The binder covers a patch on an acetyltransferase from Enterobacteriaceae, formed by two helices and their adjoining loops, where nonpolar side chains lie among charged ones. It is a 76-residue minibinder with two helices of its own. Every structure and binding outcome here is a computed prediction, not a measurement.

Target sequence: MNYFIRPATPDDINKIIEYTTQEAQESEGSVIDLVAVGRGVTSAFSENPHSKYWVMEDSSGTVIANTSVVKEWSDFHGNDYWWIQSFYIAPEHRGMGLADELIKHLTKEAKSEKALELRLYVHGDNGRAIRAYERCGFTESPYTIMKVGL

Starting binder: MSKKELKKMKKSFVGWGYQVLKQNANNPELDEILAEVLEIIEDVVKPYAKGEEPELLEEIREELEEILKKVKEERQ

In silico complex, binder last:
């Protein structure tokens, strides 16, 4: 089966919102604010985007996966880290190595812009996702995320 | 941007707006929610539909306002 990865365009916004909503529902099962998700997704297509999206099409041209990146500047290294923020494959297309194909594509894109590395957050309890990312070449970071409510 | 691409963009935005209005059907601020949706749409349309954005935005507004009327009629 042949898959094609391309940058997202505004035509993809409704599908990306659908997948972002499904991703959040699968991880938390909570009510999803479609205005907030829409604001977040559409920002990628504004004049000053906060993120960039790619979609994966199957052989019929149907979008079946997406991923997004947010850049973080490193003062120490003078370049960006690329943070994978959205990463969703439609359930019927899972278990086929497509996560690796998306990561390989992002790696190529990141290298062309001389990014320092790809990064992501994965819930510590999500052993399946952790093992999948390890197969794609990711390793655990030594840093711990700390937060305070505002 | 081609006429075909503009039609797809319109369909995508109307689809999202429909889902927002359906999700918020009983919200007393539904008019304000639609206004926010339209503002978000405008921010995308400007860079992608230069020259065609006034007509495209008006078409999207008209379709979403019709959906809004139907949602309000079903509220009771």
């Amino acid at each position: 089966m042949n898959y094609f990865i391309r940058p997202a365009t505004p035509d993809d916004i409704n599908k990306i919102i659908e997948y972002t909503t499904q991703e959040a529902q699968e991880s938390e099962g909570s009510v999803i604010d479609l205005v907030a998700v829409g604001r977040g997704v559409t920002s990628a297509f504004s004049e000053n985007p906060h993120s960039k999206y790619w979609v994966m099409e199957d052989s019929s041209g149907t979008v079946i996966a997406n991923t997004s990146v947010v850049k973080e500047w490193s003062d120490f290294h003078g370049n960006d880290y690329w943070w994978i923020q959205s990463f969703y494959i439609a359930p019927e297309h899972r278990g086929m190595g497509l996560a690796d194909e998306l990561i390989k594509h992002l790696t190529k894109e990141a290298k062309s812009e001389k990014a320092l590395e790809l990064r992501l957050y994965v819930h510590g309890d999500n052993g399946r996702a952790i093992r999948a990312y390890e197969r794609c070449g990711f390793t655990e970071s030594p840093y711990t995320i700390m937060k305070v409510g505002l | 941007m081609s006429k075909k691409e503009l039609k797809k963009m319109k369909k995508s935005f109307v689809g999202w707006g429909y889902q927002v209005l359906k999700q918020n059907a009983n919200n007393p601020e539904l008019d304000e929610i639609l206004a926010e949706v339209l503002e978000i749409i405008e921010d995308v349309v400007k860079p992608y539909a230069k020259g065609e954005e006034p007509e495209l935005l008006e078409e999207i507004r008209e379709e979403l306002e019709e959906i809004l009327k139907k949602v309000k009629e079903e509220r009771q």

Each round edits the parent sequence, the best binder so far, and is compared with it.

## Round 1

Does the variant with p.Leu6Arg and p.Lys11Glu retain less affinity than the parent sequence?

No, predicted affinity is about the same, and neither edit is kept. Both positions, in binder helix 1, lack a lasting target contact before and after, which may be why the charge changes are tolerated.

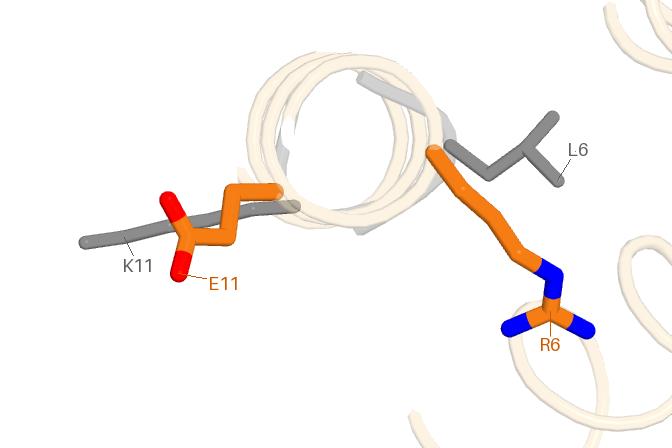
The p.Leu6Arg and p.Lys11Glu edits, with old side chains gray and new ones orange; target residues, blue in close-ups, are too distant to appear. These views use one predicted model apiece and draw its polar contacts as dashes; the discussion ignores those that don't recur across predictions.

## Round 2

What do p.Glu5Thr and p.Val37Phe do to the interaction?

They loosen it in the prediction and are dropped. Binder Glu5 only grazes target Asp11, as binder Val37 does target Val35. The variant cannot be placed reliably, so the cause is unclear, though phenylalanine might crowd its neighbours.

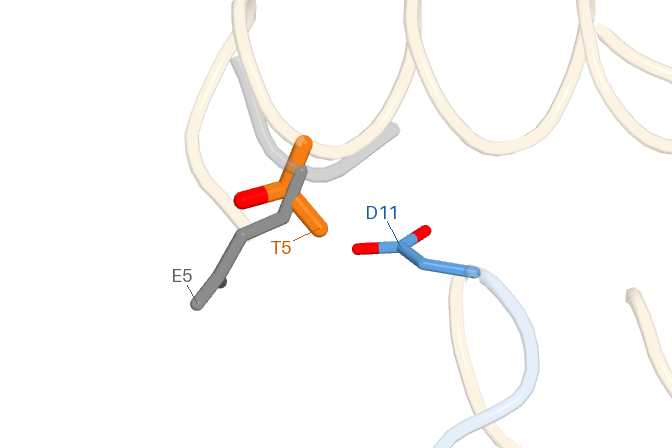
The p.Glu5Thr edit beside target Asp11.

## Round 3

How do p.Phe13Leu and p.Tyr48Pro affect the favourability of binding?

It is predicted to fall, so the parent sequence stays. Binder Phe13 rests on target Ile13, and binder Tyr48 on target Pro10 and Phe45; the variant's placement is uncertain. Proline removes an aromatic ring and may distort helix 2, but its effect is not isolated.

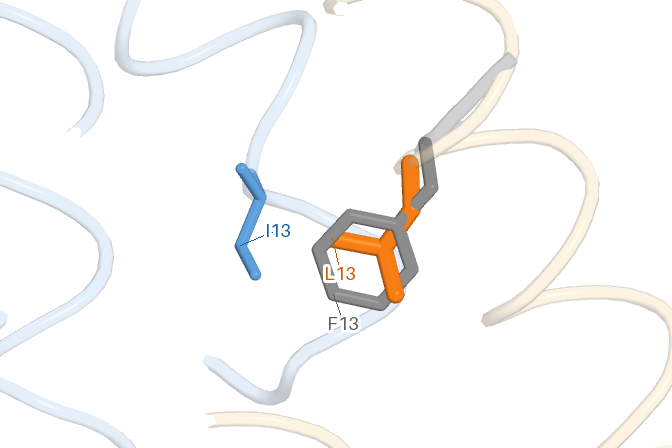
The p.Phe13Leu edit beside target Ile13.

## Round 4

Do p.Val20Trp and p.Ile40Trp give a stronger binder, a weaker one, or no change?

A much weaker predicted binder, which is discarded. Binder Val20 sits against target Leu34 and Val35, and binder Ile40 against target Arg39 and Thr42. No dependable complex emerges with the tryptophans, suggesting that one or both are too bulky.

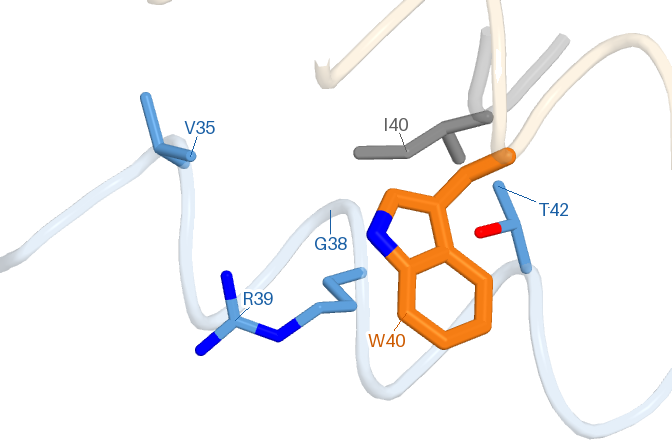
The p.Ile40Trp edit with target Val35, Gly38, Arg39 and Thr42.

## Round 5

How would p.Trp16Asp and p.Tyr48Phe change the interaction?

They would be expected to weaken it greatly, and neither is kept. Binder Trp16 covers target Ile17 and Gly38 and hydrogen-bonds to the backbone of target Leu34. The variant has no trustworthy bound structure. A short, charged aspartate on that nonpolar surface seems a likelier cause than losing the hydroxyl of binder Tyr48, though the edits come together.

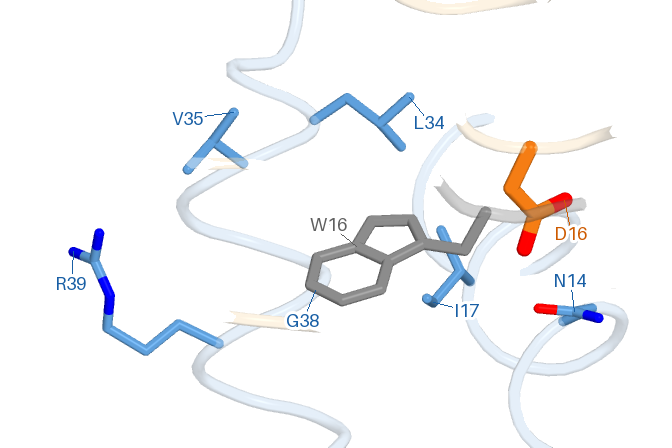
The p.Trp16Asp edit with target residues including Ile17, Leu34 and Gly38.

## Round 6

Would p.Trp16Tyr with p.Gln19Met make a stronger or a weaker candidate?

Stronger, as modelled, and both edits enter the parent sequence. In helix 1, tyrosine preserves tryptophan's packing on target Ile17 and Gly38 and its hydrogen bond to the target Leu34 backbone. Binder Gln19 hardly reaches target Leu34, whereas Met19 lies against target Asn14 and Ile17. Its flexible, nonpolar chain plausibly extends the packed surface, but either edit could supply the gain.

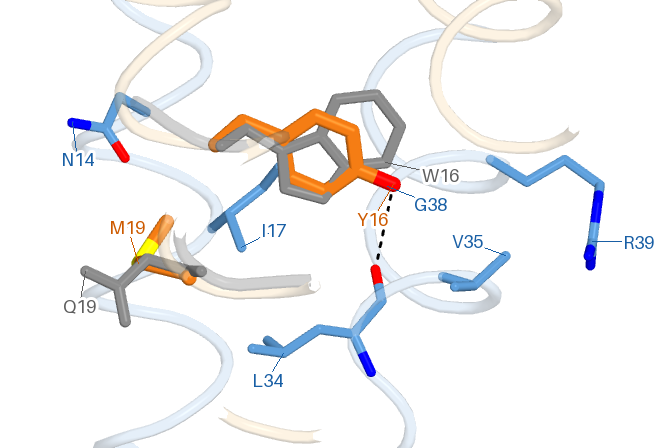
The p.Trp16Tyr and p.Gln19Met edits with target residues including Asn14, Ile17, Leu34 and Gly38.

## Round 7

Does the p.Tyr48His variant retain less affinity than the parent sequence?

No, its computed affinity is about equal, and tyrosine stays. Histidine, in helix 2, keeps a ring against target Pro10 and Phe45 and adds a hydrogen bond to the latter's backbone. That bond brings no evident benefit in this sequence.

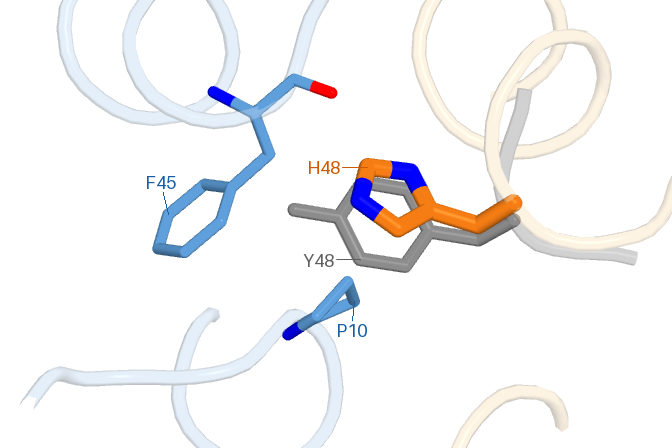
The p.Tyr48His edit beside target Pro10 and Phe45.

## Round 8

What does p.Val20Trp alone do to the interaction?

It loosens the modelled interaction sharply and is rejected. Binder Val20 nestles against target Leu34, while the tryptophan variant finds no convincing fit. The space probably cannot take a large ring, and this edit could be enough to explain round 4.

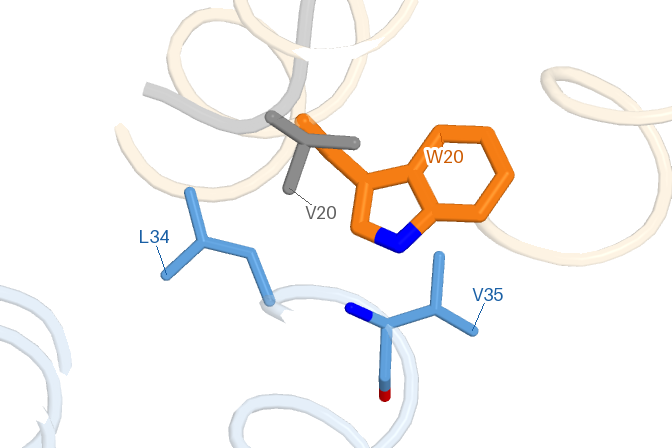
The p.Val20Trp edit beside target Leu34 and Val35.

## Round 9

How is the favourability of binding affected by p.Val44Met?

It drops steeply in the prediction, so valine remains. From helix 2, binder Val44 touches target Pro10, Ile13, Thr42 and Phe45; methionine retains only Thr42. Binder Tyr48 gains a hydrogen bond to the target Phe45 backbone, while binder Ser12 loses one to the target Asn14 backbone. The longer side chain seems to fit badly and shift the interface.

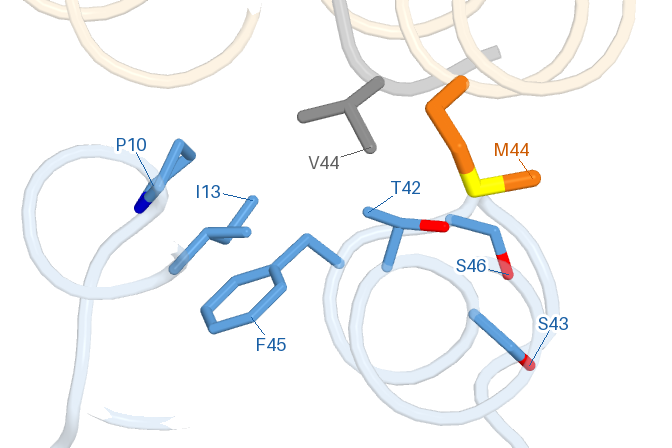
The p.Val44Met edit with target residues including Pro10, Ile13, Thr42 and Phe45.

## Round 10

Where does p.Phe13Leu with p.Pro47Ala belong: stronger binder, weaker binder, or no change?

Stronger, by prediction, and both edits carry forward. Binder Leu13 only brushes target Ile13, where phenylalanine made fuller contact. Binder Ala47 settles against target Ser46, whereas proline skimmed target Phe45 and Glu47. Alanine suits helices and may let helix 2 meet this loop better, although neither edit is tested alone. Leucine's acceptance here points toward p.Tyr48Pro as the trouble in round 3.

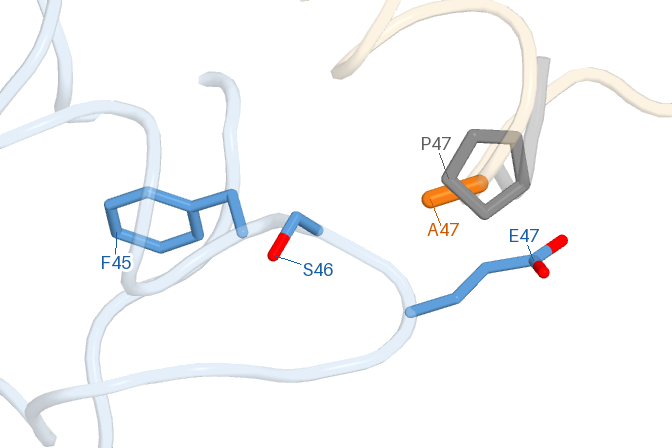
The p.Pro47Ala edit with target Phe45, Ser46 and Glu47.

## Round 11

How would p.Val20Met change the interaction?

It would greatly weaken predicted binding, so it is dropped. Binder Val20 still leans on target Leu34, but with methionine the binder's position becomes uncertain. Since a flexible chain fails as the rigid ring does, this site appears to need something compact.

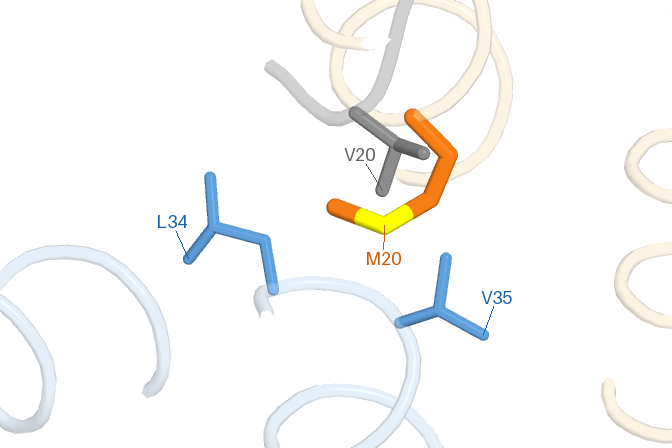
The p.Val20Met edit beside target Leu34 and Val35.

## Round 12

Would p.Tyr48His in the current parent sequence make a stronger or a weaker candidate?

Stronger, the prediction suggests, and the edit is kept. Histidine again preserves packing on target Pro10 and Phe45 and hydrogen-bonds to the Phe45 backbone, as a ring with polar nitrogens can. These are the contacts of round 7, so they do not explain the different outcome. Perhaps the edits from round 10, including neighbouring binder Ala47, make that bond more useful.

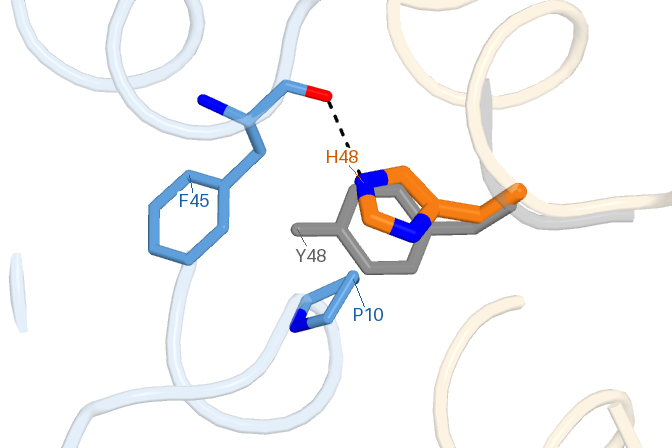
The p.Tyr48His edit with target Pro10 and Phe45.

## Round 13

Does the variant with p.Met1Val and p.His48Phe retain less affinity?

Yes, it is predicted to retain less and is set aside. Phenylalanine still meets target Pro10 and Phe45, but its ring cannot form histidine's hydrogen bond. That loss is a plausible cause, though binder position 1, in a loop, also gives up a faint contact with target Asp11.

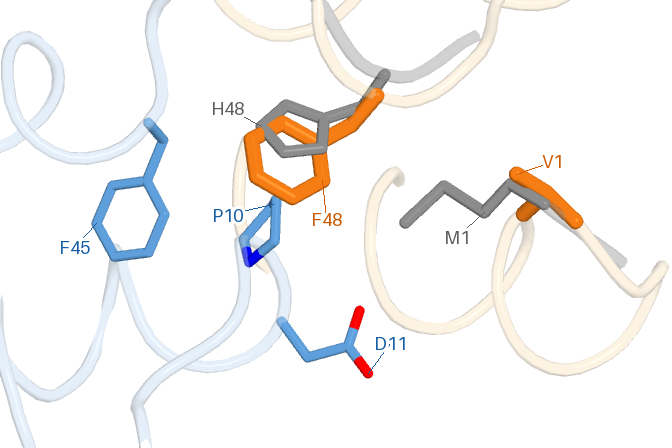
The p.His48Phe and p.Met1Val edits with target Pro10, Asp11 and Phe45.

## Round 14

What do p.Tyr16Trp and p.His48Tyr do to the interaction?

They loosen the computed interaction, and the parent sequence stands. Binder Trp16 makes the same contacts as tyrosine, and binder Val20 gains contact with target Val35, but binder Tyr48 lacks the bond to the target Phe45 backbone. Undoing round 12 probably contributes; tryptophan's share is unresolved.

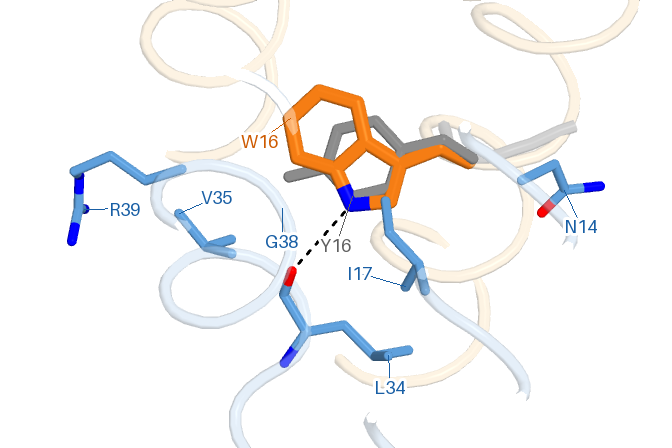
The p.Tyr16Trp edit with target residues including Ile17, Leu34 and Gly38.

## Round 15

How does p.Ser12Asp affect the favourability of binding?

It is predicted to fall a long way, so serine stays. In helix 1, binder Ser12 hydrogen-bonds to the target backbone at Pro10, Asp11, Ile13 and Asn14. Aspartate has only a backbone hydrogen bond with target Asn14 and presses its negative charge against target Asp11. Binder Met19 also loses contact with target Ile17. Repulsion and the missing hydroxyl likely both matter.

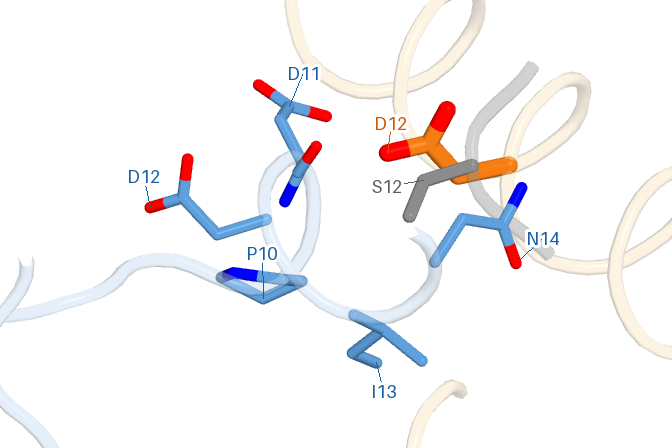
The p.Ser12Asp edit with target Pro10 through Asn14.

## Round 16

Is the variant with p.Met9Leu and p.Gly15Ser stronger, weaker, or unchanged?

Far weaker in the model, and neither edit is retained. Binder Leu9 keeps a backbone hydrogen bond to target Asp11 but loses methionine's packing on target Pro10. Binder Ser15 presses on target Asn14, which glycine scarcely met, and binder Val44 parts from target Phe45. Branching at position 9 or added bulk at 15 may unseat the binder.

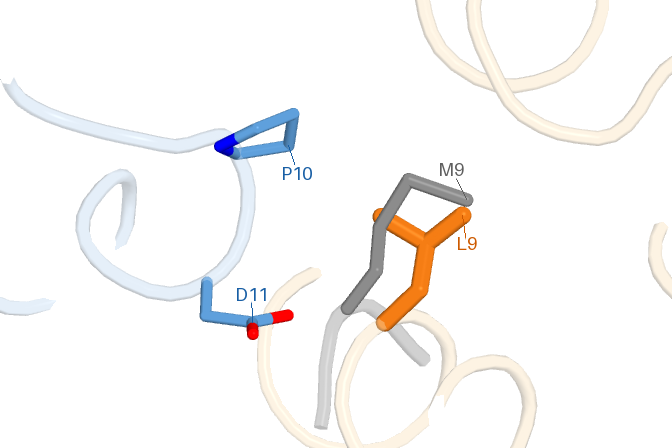
The p.Met9Leu edit beside target Pro10 and Asp11.

## Round 17

How would p.Val44Ile change the interaction?

It would be expected to weaken it severely, so valine is retained. Isoleucine touches the same target residues, Ile13, Thr42 and Phe45, while binder Met9 loses its backbone hydrogen bond to target Asp11. These contacts hardly explain so large a drop, but together with round 9 the result suggests a tight size limit.

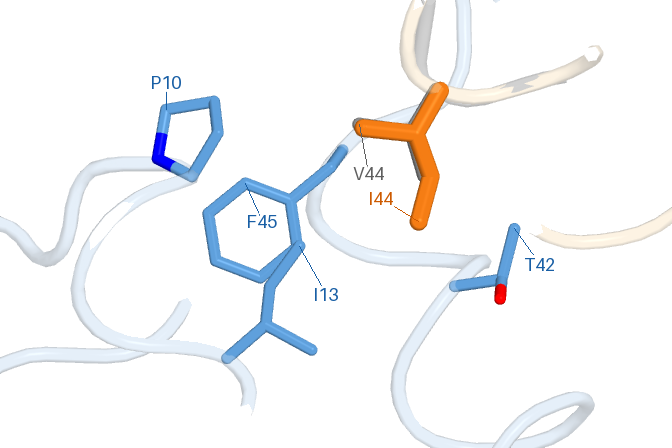
The p.Val44Ile edit with target Pro10, Ile13, Thr42 and Phe45.

## What the target wants

The best design carries p.Phe13Leu, p.Trp16Tyr, p.Gln19Met, p.Pro47Ala and p.Tyr48His, and is predicted to bind far better than the start, with a confidently modelled interface.

Final binder: MSKKELKKMKKSLVGYGYMVLKQNANNPELDEILAEVLEIIEDVVKAHAKGEEPELLEEIREELEEILKKVKEERQ

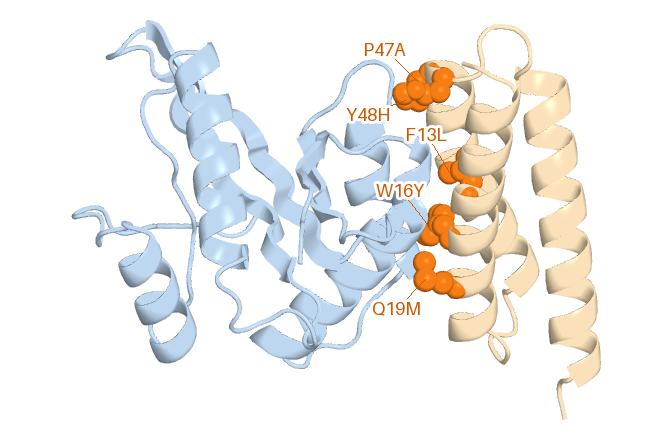
The final complex, with the target pale blue, the binder pale orange and side chains that differ from the start as orange spheres.

On binder helix 1, the predictions favor Ser12's small hydroxyl against the target backbone, compact Val20 against target Leu34, and an aromatic hydrogen-bond donor at position 16, best seen as tyrosine paired with Met19. On binder helix 2, they favor Val44 and, in the presence of Leu13 and Ala47, a His48 that bonds to the target Phe45 backbone.

Binder Met9 and Ile40 add nonpolar packing. Binder Lys8 meets target Asp11, binder Gln23 bonds to the target backbone, and binder Glu36 forms a salt bridge with target Arg39, although these three are never varied.

The predictions argue against enlarging binder Val20 or Val44 and against a negative charge at position 12. Less certainly, because the edits come in pairs, they disfavor aspartate at 16, proline or phenylalanine at 48, and leucine at 9 with serine at 15.